# Designing a minibinder against CbpM

The target was the chaperone modulatory protein CbpM from Gammaproteobacteria.

Target sequence: MEFCAICDSELEEIQELIEQGILVPENCTAQQTLWCFTINDIERCKRAKRLHRDLDLNWVAVALILELKDEVQQLQSQLSRVLK

Starting minibinder: SHILTILVTRRGDKIIETITVEDENGNETVTEIEFPEDISKSALKLSVIAAIRAFLKAYPNGEVRILVKKQ

This is the structural model for those sequences.
Amino acid sequence: MEFCAICDSELEEIQELIEQGILVPENCTAQQTLWCFTINDIERCKRAKRLHRDLDLNWVAVALILELKDEVQQLQSQLSRVLK
Amino acid sequence: SHILTILVTRRGDKIIETITVEDENGNETVTEIEFPEDISKSALKLSVIAAIRAFLKAYPNGEVRILVKKQ
């Protein structure tokens, strides 16, 4: 089993994660039948699945939480550069 | 830099892990690991992780790509 094995995800779940914007496949192959993911995508998938499973959150809520965490981390990084 | 590409597919009653390493000149080395169709997901995951770790040990700045069939 493809990407599913490393993230323990069924194809239907991967498709849902893409639809919610949690995963954004890269353009790294000309083959239209394949999705291409990086290591960061794998880690994001694992994080999303933990939130979904452990907090009993639907995928919409998970997507929002991950987006907010991204924004916080980006703002923290920007603040760190200013305060050096 | 080197590029590692991993694709896991079903071929008949077997699971095939296809590992492709592309060097800086575009030369490809392809390795296929064959598993019985009833291989556990955890064993397959460990094989994929092992390939990634070996590659990054050899090429710390290498790029890793995981391909998934949409079907």
């Amino acid at each position: 089993m493809e990407f599913c094995a490393i993230c323990d995800s069924e194809l239907e779940e991967i498709q849902e994660l893409i639809e919610q914007g949690i995963l954004v496949p890269e353009n790294c192959t000309a083959q239209q039948t394949l999705w291409c993911f990086t290591i960061n995508d794998i880690e994001r998938c694992k994080r999303a699945k933990r939130l979904h499973r452990d907090l009993d959150l639907n995928w919409v809520a998970v997507a929002l939480i991950l987006e907010l965490k991204d924004e916080v981390q980006q703002l923290q990084s920007q603040l760190s550069r200013v305060l050096k | 830099s080197h590029i590692l590409t991993i694709l896991v597919t079903r071929r008949g009653d077997k699971i095939i892990e296809t590992i492709t390493v592309e060097d800086e000149n575009g030369n490809e080395t392809v390795t296929e690991i064959e598993f019985p169709e009833d291989i556990s997901k955890s064993a397959l995951k460990l094989s994929v992780i092992a390939a990634i770790r070996a590659f990054l040990k050899a090429y710390p700045n290498g790029e890793v790509r995981i391909l998934v069939k949409k079907q």

Every structure and binding outcome described here was computed rather than measured.

## The pairing strand and the helix

Step 1 put glutamate in place of the binder's Ile52, leucine in place of Val68, proline in place of Lys69 and arginine in place of Lys70. Set against the starting design, this variant was a far weaker predicted binder and was dropped. Ile52, in the helix, had rested on target Ile39. In the fourth strand, Val68 had formed a backbone hydrogen bond with target Trp35 and nestled among target Phe3, Trp35 and Phe37. Lys69 had lain against target Leu34, and Lys70, in the following loop, had hydrogen-bonded to the backbone of target Gln32 and Thr33. The variant could not be placed reliably on the target, and no single change could be blamed.

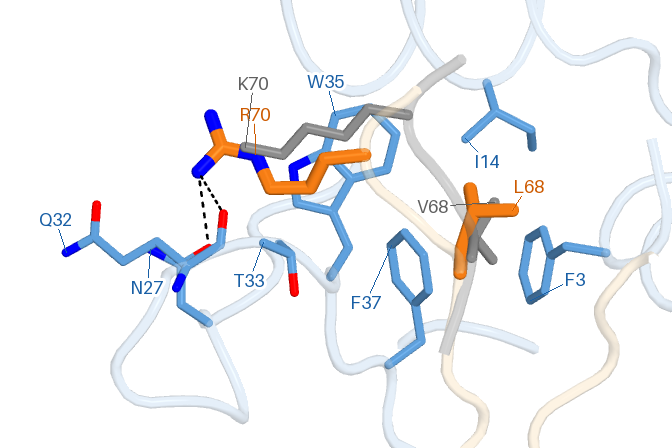
Leucine in place of Val68 and arginine in place of Lys70 near target Phe3, Thr33, Trp35 and Phe37, with old side chains gray, new ones orange and target residues blue. Here and below, any dashes link polar atoms that lie close in one sampled model; the description keeps to bonds found in a majority of the models.

Step 2 put glutamine in place of Lys41, lysine in place of Arg65 and arginine in place of Lys69. Predicted engagement with the target faded, and the starting design stayed. In the helix, Lys41 had formed a salt bridge with target Glu10, whereas neutral glutamine only grazed target Ala5. Lys65 kept arginine's contact with target Cys36 but not with Cys28. These losses may have outweighed a new contact between binder Val48 and target Ile6.

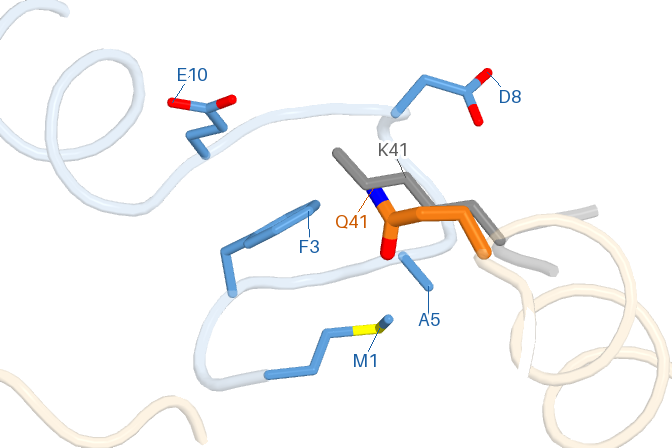
Glutamine in place of Lys41, near target Ala5, Asp8 and Glu10.

With leucine in place of Lys45, tyrosine in place of Arg65 and valine in place of Lys70, the binder of step 3 was expected to bind far less strongly and was discarded. Lys45 had leaned from the helix onto target Ala5 and Ile6, and Lys70 had lain along target Thr33, Leu34 and Trp35. Lysine's long carbon chain can pack against nonpolar groups, so a hydrophobic replacement need not improve on it. No dependable complex emerged to show what the new side chains did.

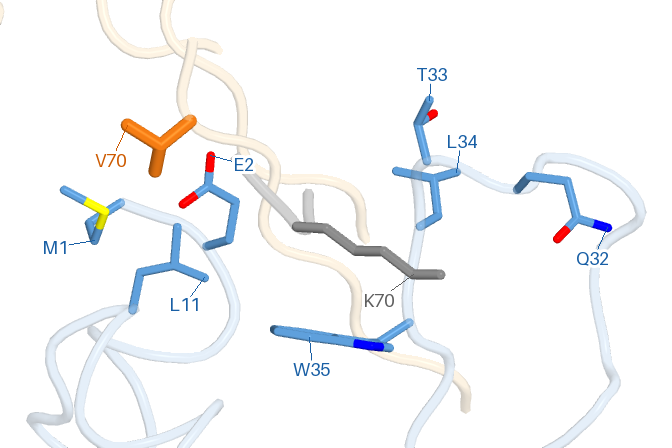
Valine in place of Lys70, overlaid on the earlier design's pose beside target Thr33, Leu34 and Trp35.

Carrying leucine in place of each of Ile15, Arg65 and Val68, the binder of step 4 was greatly impaired in predicted binding and was not kept. Ile15, in the second strand, had only brushed target Met1, while the other two belonged to the strand that paired with the target. Leucine may have fitted the aromatic cluster around position 68 less well than compact valine, but the variant's placement was uncertain and that change was not isolated.

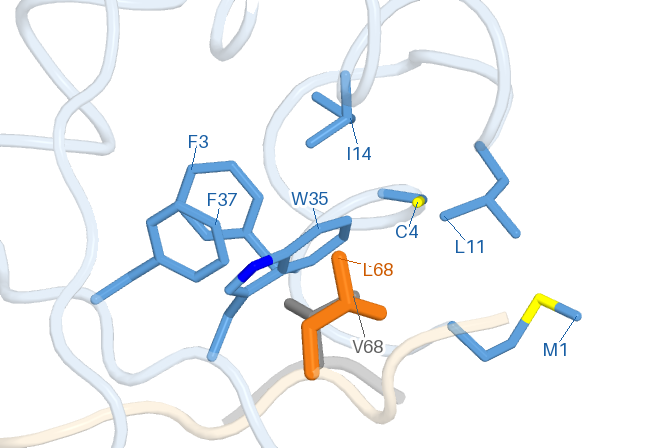
Leucine in place of Val68, among target Phe3, Trp35 and Phe37.

Step 5 made one change, arginine in place of Lys41. Set against the best design so far, still the starting one, it gave a far weaker predicted binder and was rejected. Arginine kept the positive charge that had paired with target Glu10, yet no convincing bound arrangement was found. The contacts did not explain so large a loss.

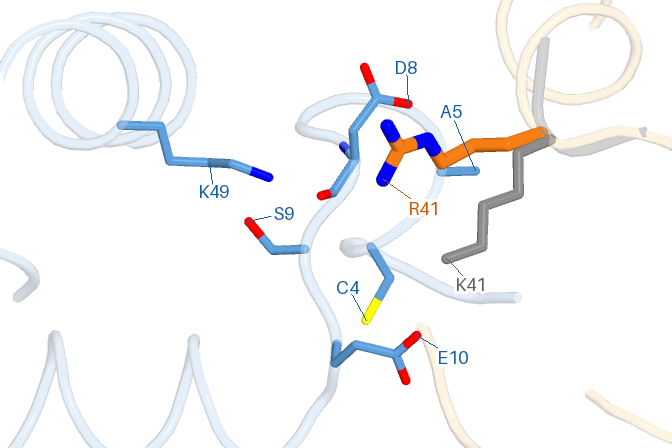
Arginine in place of Lys41, overlaid on the earlier design's pose near target Asp8, Ser9 and Glu10.

## The wider sheet and the target's amino terminus

Step 6 put proline in place of Val8, lysine in place of Arg11 and aspartate in place of Asn61. Modelled engagement weakened, and the changes were dropped. None of the old residues had made steady contact with the target. Pro8, in the first strand, now met target Glu2, as did binder Val48, and binder Leu7 settled on target Leu34. However, binder Leu44 left target Ala5, and binder Glu17 came close to target Glu2. Proline lacks a backbone amide hydrogen and may also have unsettled its strand.

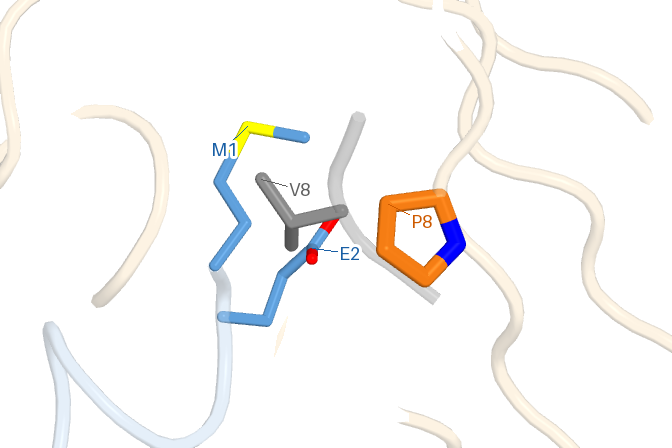
Proline in place of Val8, beside target Met1 and Glu2.

Step 7 put glutamate in place of Lys45, valine in place of Ile52, aspartate in place of Leu67 and arginine in place of Lys69. So changed, the binder was predicted to bind far less strongly and was set aside. Leu67 had covered target Cys36, and Ile52 had met target Ile39. A charge at the first site and a smaller side chain at the second could have eroded nonpolar packing, though there was no trustworthy complex to confirm it.

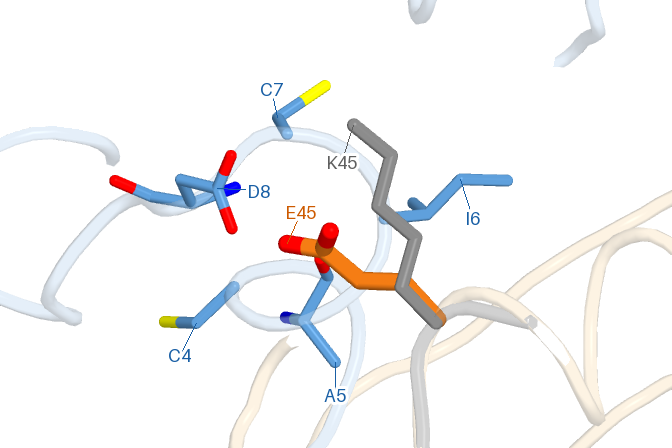
Glutamate in place of Lys45, overlaid on the earlier design's pose near target Ala5, Ile6 and Asp8.

Carrying histidine in place of Val8, serine in place of Ile15 and isoleucine in place of Val64, the binder of step 8 was severely impaired in computed binding and was discarded. His8 hydrogen-bonded to the backbone of target Met1 and lay against Glu2, Ser15 gave up a faint contact with Met1, and Ile64 stayed on target Ile39. Binder Val48 gained target Glu2 and Ile6, while Leu44 lost target Ala5. These modest shifts did not account for the size of the decline.

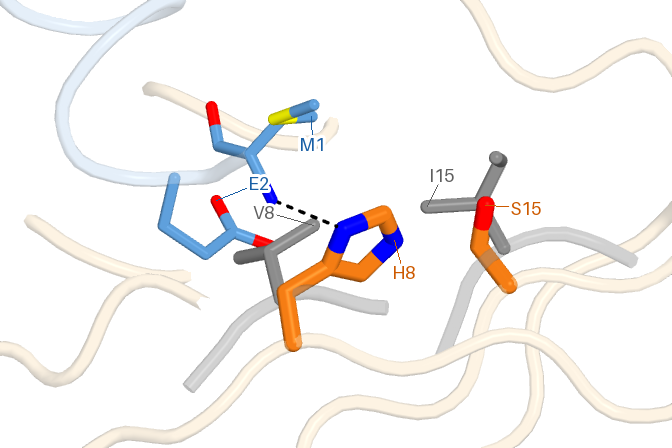
Histidine in place of Val8 and serine in place of Ile15, near target Met1 and Glu2.

Step 9 put methionine in place of Leu7, tyrosine in place of Lys69 and glutamine in place of Lys70. This variant was a much weaker predicted binder than the best design so far and went no further. All three old residues had touched target Leu34, though Leu7 did so only lightly. The changes may have disturbed the fit along that target strand, but the binder's position remained unresolved.

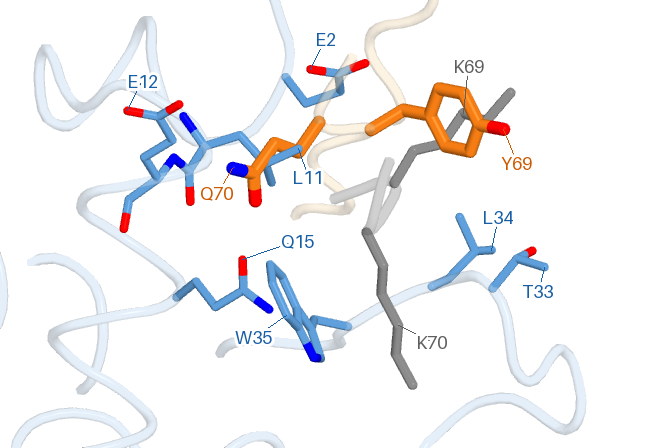
Glutamine in place of Lys70 and tyrosine in place of Lys69, overlaid on the earlier design's pose beside target Thr33, Leu34 and Trp35.

Step 10 put phenylalanine in place of Leu7, histidine in place of Arg65, isoleucine in place of Lys70 and histidine in place of Gln71. Predicted engagement fell sharply, and the starting design stayed. Leu7 and Gln71 had only skimmed target Leu34 and Leu11, respectively. Arg65 and Lys70 had made fuller contact at either end of the paired strands, so their loss seemed the likelier cause, although no reliable binding mode was available to check.

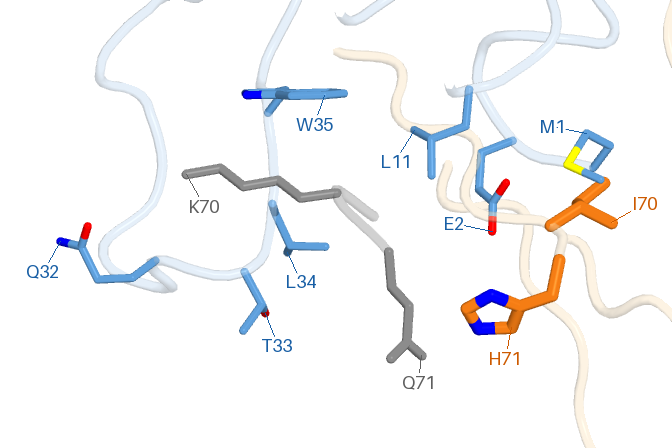
Isoleucine in place of Lys70 and histidine in place of Gln71, overlaid on the earlier design's pose near target Leu11, Thr33 and Trp35.

## The helix and its surroundings

Step 11 put arginine in place of Lys41, glycine in place of Val48 and proline in place of Lys69. With these changes the binder was expected to bind more strongly, and it became the best design so far. Arg41 traded the salt bridge with target Glu10 for hydrogen bonds to the backbone of target Cys4 and Ser9. Where Val48 had grazed target Ile6, the backbone of Gly48 hydrogen-bonded to target Glu2. Pro69 stayed on target Leu34, and binder Lys45 no longer sat near the like charge of target Lys46.

Arginine alone had fared badly in step 5, so its effect apparently depended on its companions. Perhaps removing the side chain at position 48 let the helix settle differently. As in step 6, binder Leu44 left target Ala5 and binder Glu17 approached target Glu2, so neither shift was enough to foretell an outcome.

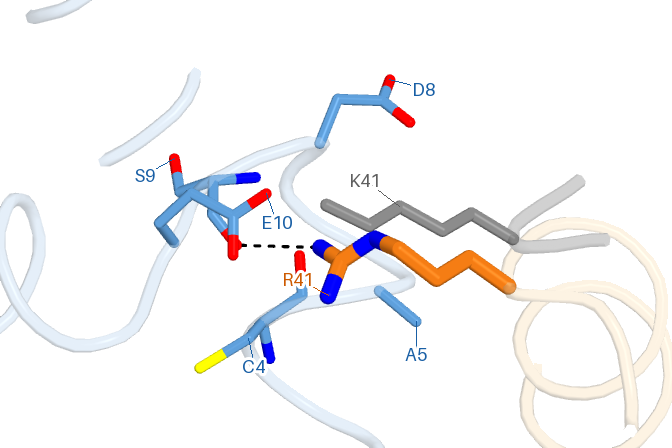
Arginine in place of Lys41, near target Cys4, Ser9 and Glu10.

Carrying valine in place of Ile15, alanine in place of Ser42, lysine in place of Leu56 and glutamate in place of Ala58, the binder of step 12 was improved in predicted binding, and all four changes were kept. None of these positions had touched the target steadily, and now only Lys56 brushed target Ile39. Elsewhere, binder Arg41 and Leu44 closed on target Phe3, and binder Ile66 reached target Ile6. Target Glu2 parted from binder Ile6, Val8 and Glu17. The benefit was probably indirect, through better nonpolar packing and less charge repulsion.

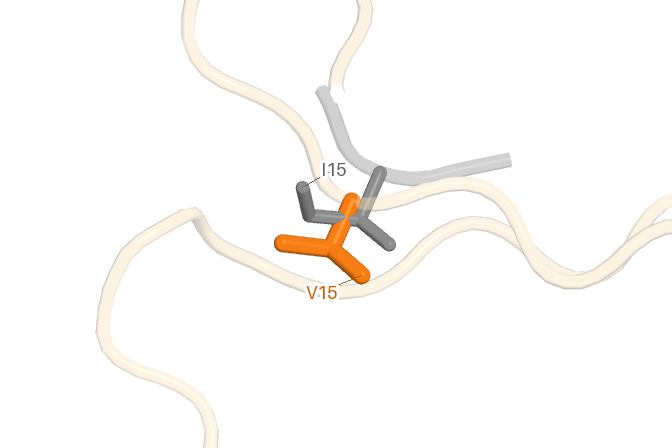
Valine in place of Ile15, with no target residue close enough to be drawn.

Step 13 put tryptophan in place of Arg41, valine in place of Arg65 and threonine in place of Pro69. Against the design from step 12, this was a far weaker predicted binder, and it was dropped. Arg41 had by then combined packing against target Phe3 with a salt bridge to Glu10, which tryptophan could not supply. Valine probably lacked the reach of Arg65 across target Cys28 and Cys36, and Pro69 had rested on target Leu34. The new contacts could not be assigned with confidence.

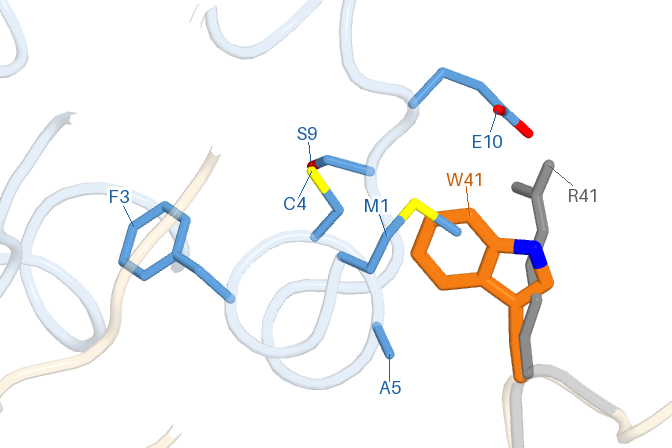
Tryptophan in place of Arg41, near target Phe3 and Glu10.

Step 14 put alanine in place of the binder's Leu46. Modelled engagement intensified, and the change was carried forward. Neither side chain made steady contact with the target from this helix position, but binder Arg10 gained a contact with target Met1. A small adjustment within the binder may have been responsible, though the contacts did not show how.

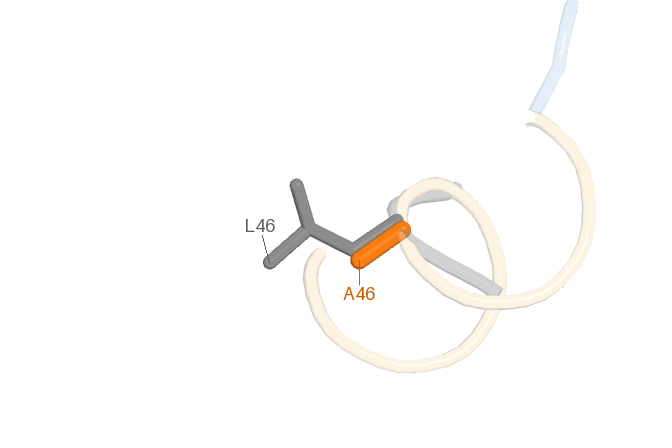
Alanine in place of Leu46, with no target residue near enough to be shown.

Given tyrosine in place of Lys45 in step 15, the binder was predicted to bind far less strongly, so lysine stayed. In the best design so far, Lys45 lay against target Ala5 and Asp8 and formed a salt bridge with Asp8. Tyrosine touched target Ala5 and Ile6 and hydrogen-bonded to target Lys46, but lost Asp8. This single change suggested that the charge pair was worth more than the ring's new contacts.

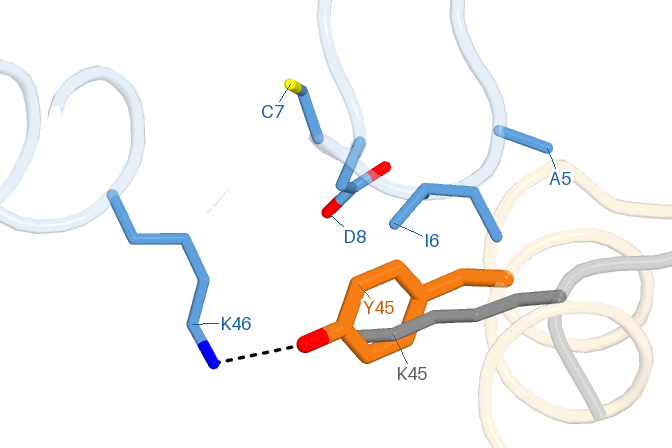
Tyrosine in place of Lys45, near target Ala5, Ile6, Asp8 and Lys46.

Carrying isoleucine in place of Val15, lysine in place of Arg41 and methionine in place of Gly48, the binder of step 16 was impaired in computed binding and was not kept. Val15 had by then come to rest on target Met1, but Ile15 did not, and binder Arg10 also left Met1. Lys41 kept the salt bridge with target Glu10 while losing Phe3. Met48 pressed against target Ile6, which glycine had hardly reached, but that apparently did not offset the losses.

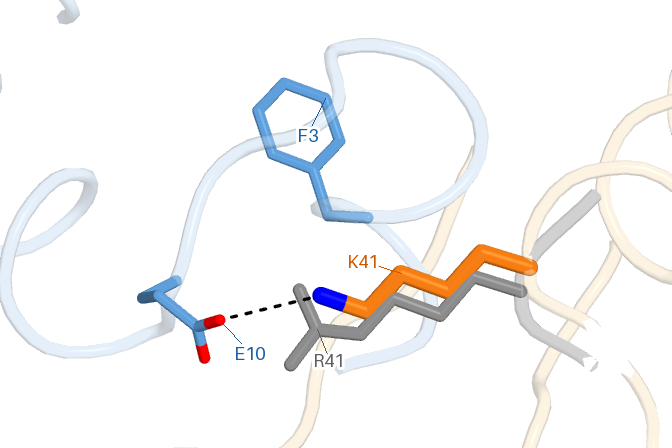
Lysine in place of Arg41, beside target Phe3 and Glu10.

Step 17 put methionine in place of Arg41. Set against the best design so far, the variant was a weaker predicted binder, and arginine stayed. Methionine lay against target Cys4 and Ala5, giving up both Phe3 and the salt bridge with Glu10. Binder Arg10, Leu44 and Val68 lost target Met1, Phe3 and Cys4, respectively, while target Glu2 returned to binder Ile6, Val8 and Glu17. A long side chain without a charge seemed insufficient to hold the earlier arrangement.

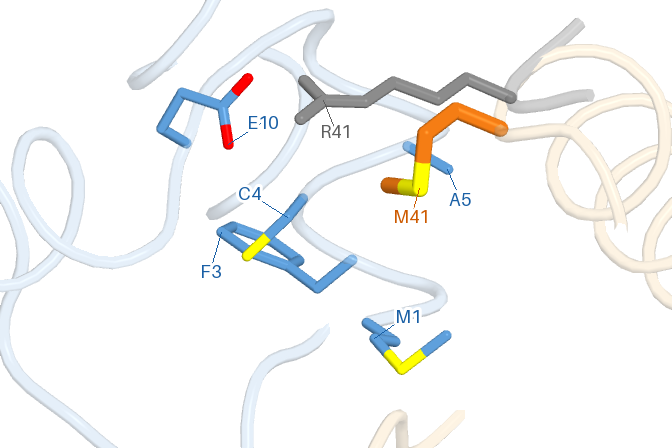
Methionine in place of Arg41, near target Phe3, Cys4, Ala5 and Glu10.

## The whole interface

The best design overall came from step 14 and was predicted to bind far better than the start, with a confidently modelled interface. It carried Arg41, Gly48 and Pro69 from step 11, Val15, Ala42, Lys56 and Glu58 from step 12, and Ala46 from step 14.

Final design: SHILTILVTRRGDKVIETITVEDENGNETVTEIEFPEDISRAALKASGIAAIRAFKKEYPNGEVRILVPKQ

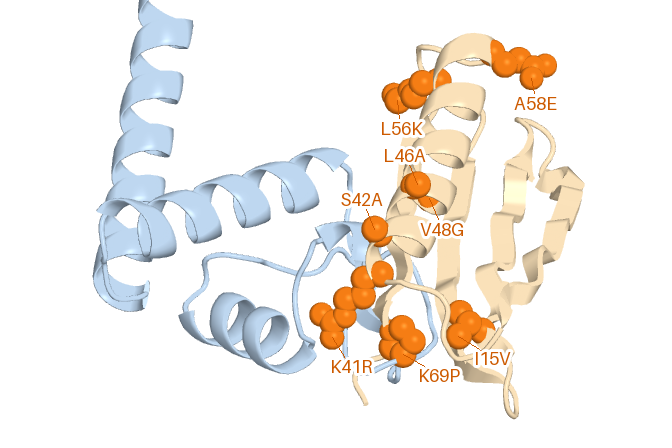
The whole final complex, with the target pale blue, the binder pale orange and the side chains that differ from the start as orange spheres.

The predictions favored a binder whose Ile66, Val68 and Lys70 paired backbone to backbone with target Phe37, Trp35 and Thr33. Branched nonpolar side chains at binder positions 64, 66, 67 and 68 covered the hydrophobic surface around that strand, with long Arg65 and Lys70 near its ends and proline accepted at 69. Every variant that replaced Arg65, Leu67, Val68 or Lys70 fared worse, though always alongside other changes.

On the helix, the predictions favored long, positive side chains: Lys45 for target Asp8, and Arg41 for target Glu10 and Phe3, the arginine succeeding only in designs that also had Gly48 and Pro69. Nonpolar Leu44 shared target Phe3, alanine was preferred to leucine at binder position 46, and binder Val8, Arg10 and Val15 gathered around target Met1. The changes to avoid, on these predictions, were removing the positive charge at 41 or 45 and replacing the side chains that carried the strand pairing.